Q: The target is a RelE/StbE family addiction module toxin from Parabacteroides, and the starting design is a 70-residue minibinder.

Target: MEYIVKWMPIAQLDLEDIYQFYLSKSEQVANDIWNRLLESADPLKIFAYAGPVEPLLANREKEYHSLVVEKHFKLIYYIEGNNVRITAVWDIRRDPEYLKYSIK

Starting binder: MNLEELSVEEVLDLFADEALEYIQERQDKPPEEIRKEREKKLKKYEKNEDEAYKSVMKKREIFKKKRKNQ

How does the binder sit?

A: Its first helix lies along target Phe21, Tyr22 and Ile33 and reaches Arg93. The second covers target Pro9 and Leu13, and the third crosses target Trp34 and Leu38. All structures and outcomes are computed rather than measured, with each substitution's effect inferred from how a predicted interface scores.

Q: With the start as the reference, meaning the best design so far, what does p.Glu4His/p.Ala16Asp do?

A: It ranks about the same. Binder Asp16 adds a hydrogen bond to target His72 and a salt bridge to Arg93, while binder position 4 lets go of target Ser26 and Gln28. Gain and loss may cancel.

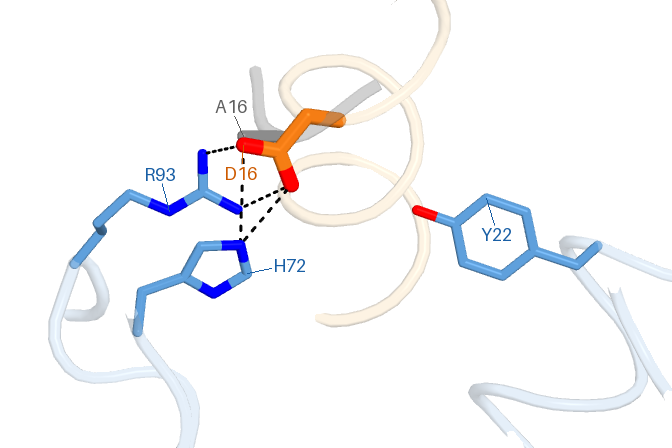
Binder p.Ala16Asp is shown with target His72 and Arg93, the old side chain gray, the new one orange and target residues blue. Here and below, any dashes link polar atoms that lie close in one sampled model; the discussion ignores those that don't recur across predictions.

Q: What about p.Ala19Leu/p.Met57Leu/p.Arg60Gly?

A: This variant ranks higher and becomes the reference. Binder Ala19 reached only target Phe21, whereas leucine also meets the hydrophobic Ile18 and Phe73. Binder Gly60 trades arginine's contacts with target Leu38, Glu39 and Asp42 for a backbone hydrogen bond to Asn35, perhaps letting the helix sit closer. Binder Leu57 just grazes target Leu38. No single substitution can be credited.

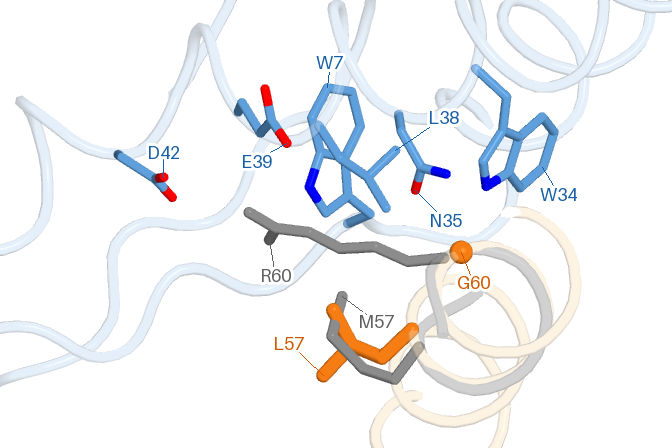
Binder p.Arg60Gly/p.Met57Leu is shown with target Asn35, Leu38, Glu39 and Asp42.

Q: And p.Phe15Leu/p.Tyr22Val/p.Ile23Pro?

A: It is predicted to impair binding. Binder Leu15 keeps target Phe21 and Tyr22 but loses Lys25, and binder Val22 still meets target Phe21. Binder Pro23 gives up the contact with target Arg94 and, lacking a backbone amide hydrogen, may distort the first helix.

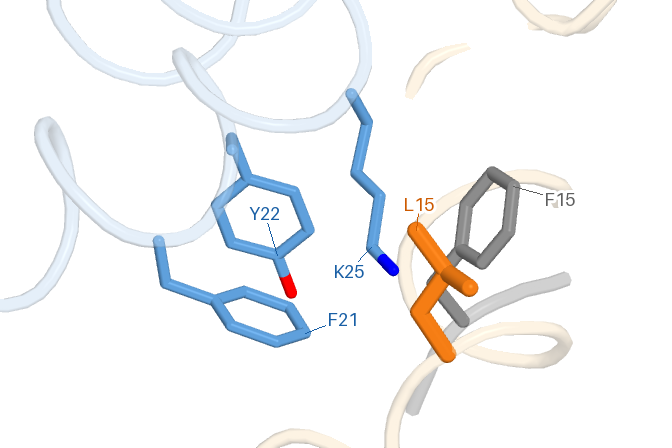
Binder p.Phe15Leu appears beside target Phe21, Tyr22 and Lys25.

Q: How does p.Val8Arg/p.Lys66Asp fare?

A: It underperforms the reference in silico. Binder Arg8 gains a salt bridge to target Glu70, but leaves Asp32 and brings positive charge close to Arg36. Binder Asp66 loses lysine's salt bridge to target Glu27. Either charge mismatch could contribute.

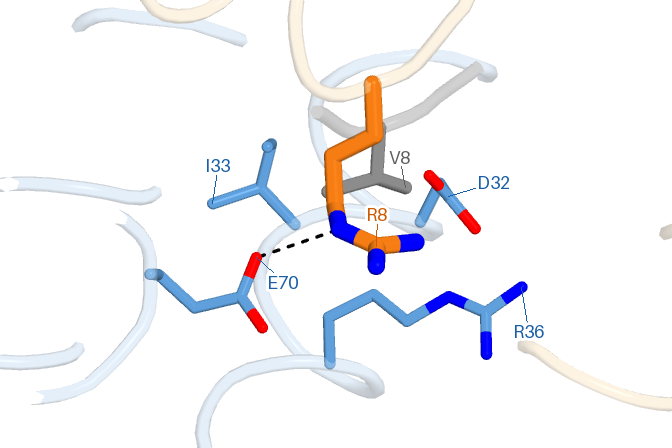
Binder p.Val8Arg is drawn with target Asp32, Ile33, Arg36 and Glu70.

Q: What happens with p.Leu3Arg/p.Ala52Ile?

A: The ranking hardly moves. Binder Arg3 drops leucine's contact with target Lys25. Binder Ile52 stays against target Pro9 but lacks the earlier backbone hydrogen bond to Gln12. Those contacts seem dispensable here.

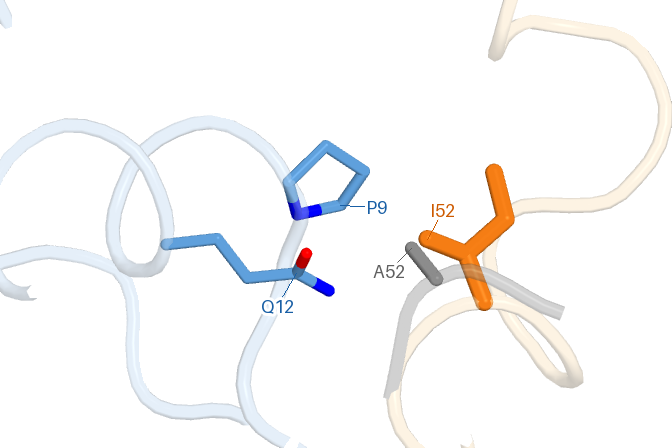
Binder p.Ala52Ile is shown near target Pro9 and Gln12.

Q: And p.Asp13Trp/p.Arg26Asn/p.Arg35Tyr?

A: It is comparable by the score. Binder Trp13 rests against target Lys71 in place of a salt bridge, and binder Asn26 loses the bridge to target Asp17. On the second helix, binder Tyr35 keeps target Tyr101 and adds Ser102, so new packing may offset the lost charge pairs.

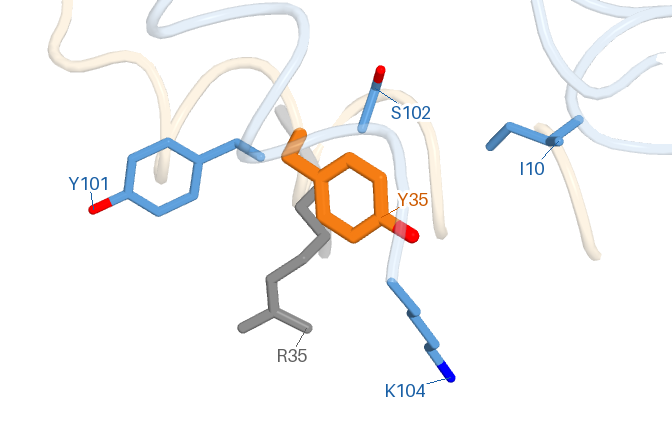
Binder p.Arg35Tyr appears with target Tyr101 and Ser102.

Q: What does p.Asp17Thr/p.Leu19Phe/p.Asp50Asn do?

A: Affinity is expected to stay similar. Binder Thr17 and Asn50 replace salt bridges with hydrogen bonds to the same target residues, Arg93 and Lys6 respectively, so neutral polar groups may suffice. Binder Phe19 keeps leucine's partners and also reaches target Asp91.

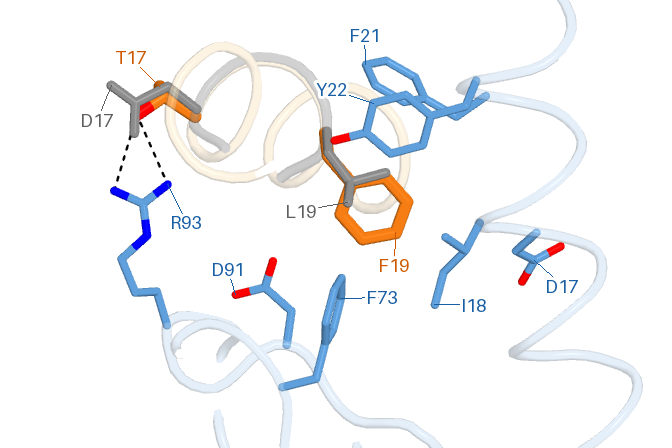
Binder p.Leu19Phe/p.Asp17Thr is drawn with target Ile18, Phe21, Phe73, Asp91 and Arg93.

Q: How about p.Leu19Ala/p.Tyr53Asn/p.Val56Leu?

A: It ranks roughly level with the reference. Binder Ala19 loses target Ile18 and Phe73, while binder Asn53 keeps target Lys6 and adds a hydrogen bond to the Trp7 backbone. Binder Leu56 covers the same patch as valine, including target Trp34 and Leu38. The extra packing at binder position 19 may matter less than it appears to.

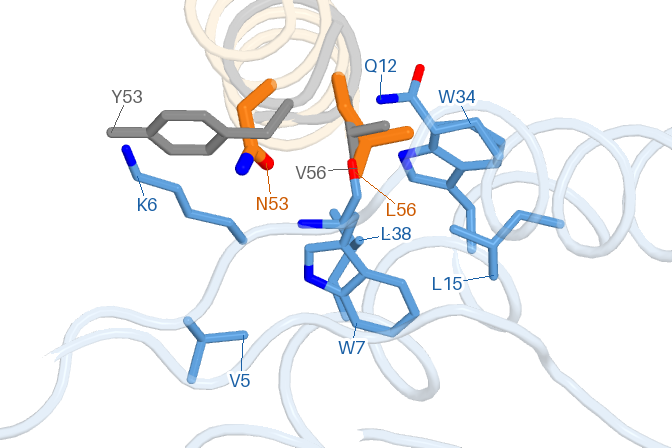
Binder p.Val56Leu/p.Tyr53Asn is shown with target Lys6, Trp7, Trp34 and Leu38.

Q: And p.Ala16Lys/p.Glu49Ala?

A: It is far superior by the score and becomes the reference. Binder Lys16 retains alanine's contact with target His72 and backbone hydrogen bond to Arg93, and now packs against that arginine too. Binder Ala49 keeps target Pro9 but loses Met8. Lysine's long hydrocarbon stem may help, as may removing a charge beside a nonpolar patch, but these modest contact changes do not explain so large a gain.

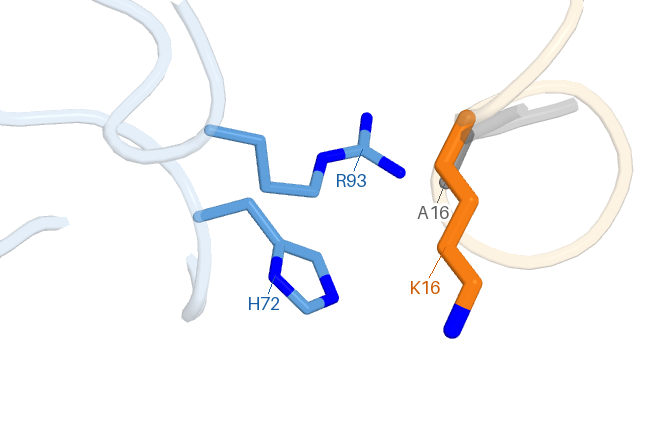
Binder p.Ala16Lys appears beside target His72 and Arg93.

Q: What comes of p.Leu19Ala/p.Glu51Leu?

A: Little changes in silico. Binder Ala19 again gives up target Ile18 and Phe73, and binder position 51 has no stable contact with either side chain. This strengthens the inference that binder Leu19 is not essential.

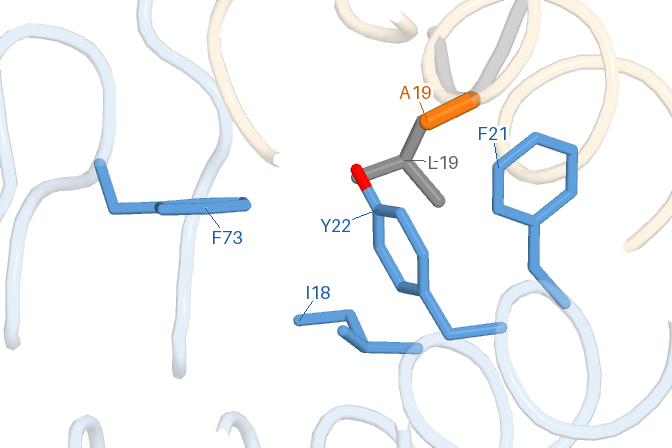
Binder p.Leu19Ala is drawn with target Ile18, Phe21 and Phe73.

Q: What about p.Pro31Thr/p.Glu33Lys?

A: It is predicted to improve binding and is carried forward as the reference. Neither binder position, one in a loop and one early in the second helix, holds a target contact before or after. Binder Ser55 gains a hydrogen bond to target Gln12, so the effect may be indirect, but its cause is unclear.

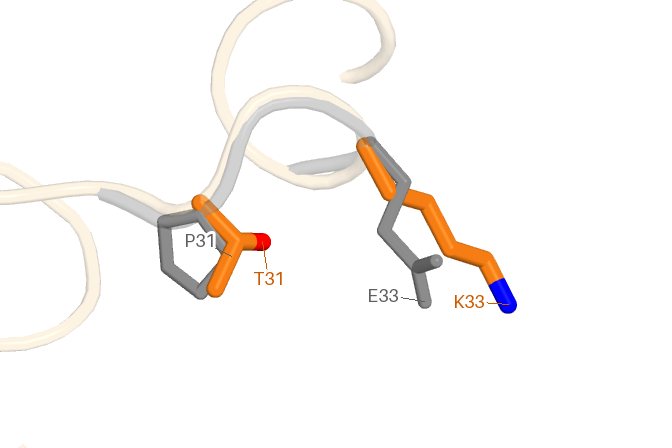
Binder p.Pro31Thr/p.Glu33Lys is shown with no target residue near enough to draw.

Q: And p.Phe63Val/p.Lys66Tyr?

A: This variant ranks lower. Binder Phe63 lay against target Tyr19, Asn31 and Trp34, and binder Lys66 paired with target Glu27. Neither replacement keeps a stable contact, suggesting that this end of the third helix needs the aromatic ring, the positive charge or both.

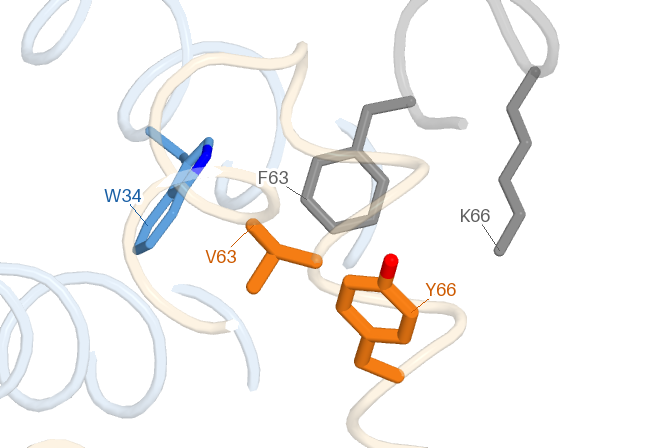
Binder p.Phe63Val/p.Lys66Tyr appears near target Trp34, with the old binder laid onto the new pose.

Q: How does p.Leu3Arg/p.Leu19Met compare?

A: It is expected to reduce affinity sharply. Binder Arg3 again loses target Lys25, and neighboring binder Glu4 releases target Ser26 and Gln28. Binder Met19 keeps target Phe21 and Phe73 but swaps Ile18 for Tyr22. Earlier variants tolerated both p.Leu3Arg and the loss of the target Ile18 contact, so these changes do not account for the drop. Methionine's fit, or the combination in this background, may be responsible.

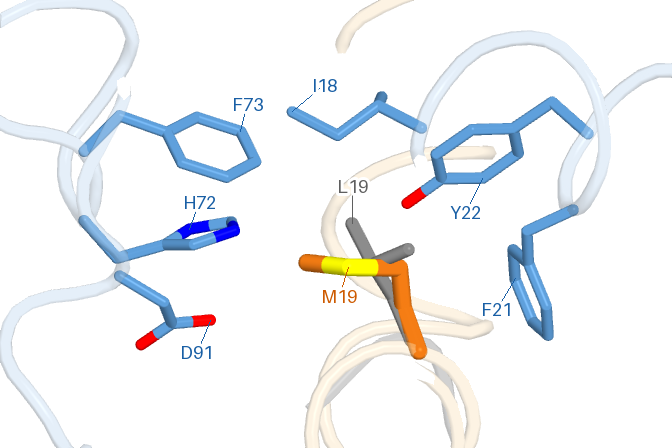
Binder p.Leu19Met is shown with target Ile18, Phe21, Tyr22 and Phe73.

Q: What does p.Leu12Met/p.Tyr53Glu do?

A: It is inferior by the score. Binder Met12 keeps target Ile33 and Glu70 but trades Tyr22 for Phe73. Binder Glu53 gains a salt bridge to target Lys6 and a hydrogen bond to the Trp7 backbone, yet loses tyrosine's packing against that tryptophan. The new polar bonds may not repay the lost packing.

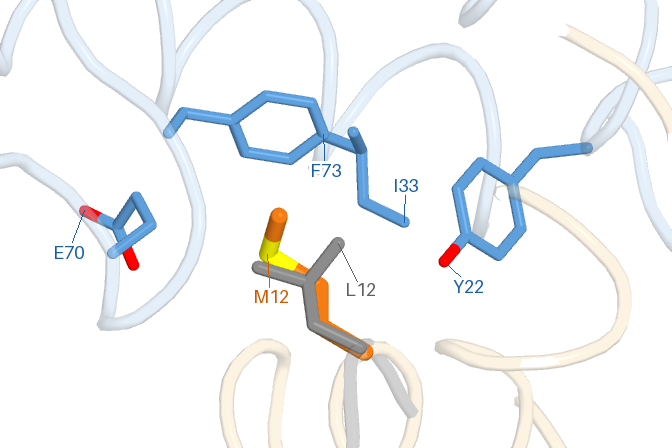
Binder p.Leu12Met is drawn with target Tyr22, Ile33, Glu70 and Phe73.

Q: And p.Asp17Gln/p.Asp28Met?

A: It roughly ties with the reference. Binder Gln17 and Met28 lose salt bridges to target Arg93 and Arg94 respectively, though the methionine stays against target Tyr98. These bridges may add little, as often holds for charge pairs exposed to water.

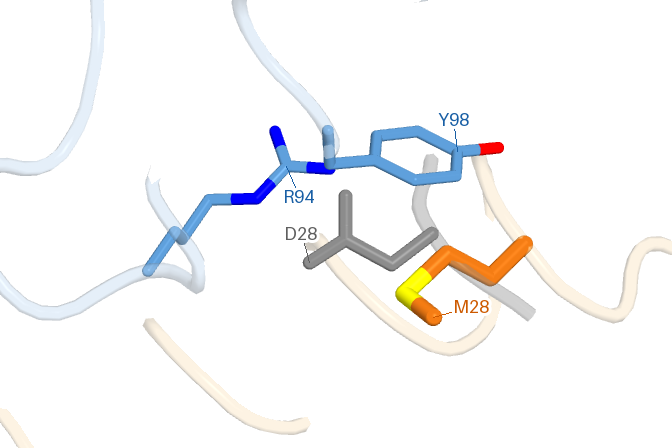
Binder p.Asp28Met appears with target Arg94 and Tyr98.

Q: How about p.Arg26Met/p.Lys41Ile/p.Gln70Ser?

A: It underperforms in silico. Binder Met26 loses the salt bridge to target Asp17. Binder Ile41 keeps target Leu13 but loses the bridge to Glu16, which binder Tyr45 also releases. Binder position 70 only brushes target Gln28 either way. Since an earlier variant tolerated losing binder Arg26, the disruption around target Glu16 seems the likelier cause.

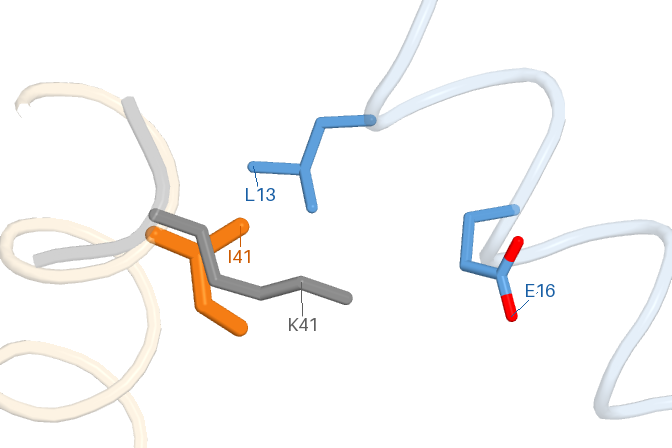
Binder p.Lys41Ile is shown beside target Leu13 and Glu16.

Q: Which design is best overall?

A: The one carrying p.Ala16Lys/p.Ala19Leu/p.Pro31Thr/p.Glu33Lys/p.Glu49Ala/p.Met57Leu/p.Arg60Gly. It ranks far higher than the start, and its interface is predicted with confidence.

Final binder: MNLEELSVEEVLDLFKDELLEYIQERQDKPTEKIRKEREKKLKKYEKNADEAYKSVLKKGEIFKKKRKNQ

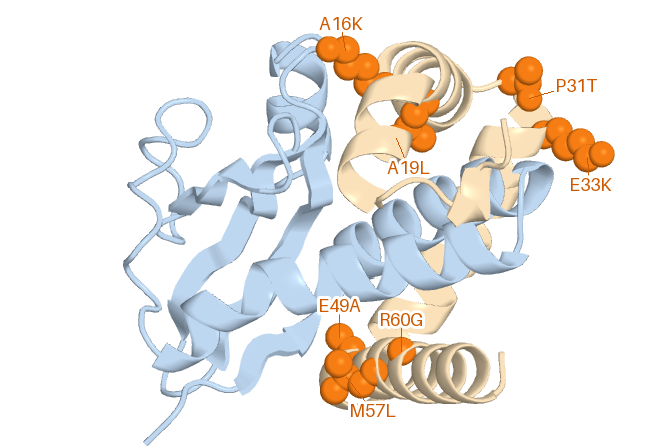
The whole final complex shows the target in pale blue and the binder in pale orange, with side chains that differ from the start as orange spheres.

Q: What does this target want from a binder?

A: The predictions favor a hydrophobic first-helix face, with binder Leu12 and Phe15 against target Tyr22 and its neighbors. Binder position 19 accepts leucine, alanine or phenylalanine. On the third helix, they favor nonpolar or aromatic side chains at binder positions 56 and 63, around target Trp34. Positive charges at binder positions 41 and 66 suit target Glu16 and Glu27.

The predicted gains come with binder Lys16 beside target Arg93, small residues at binder positions 49 and 60, and binder Thr31 and Lys33 outside the interface. Substitutions always come in groups here, so each preference is an inference. With that caution, the predictions favor avoiding proline within the first helix, positive charge beside target Arg36, methionine at binder positions 12 and 19, and the loss of binder Phe63, Lys41 or Lys66.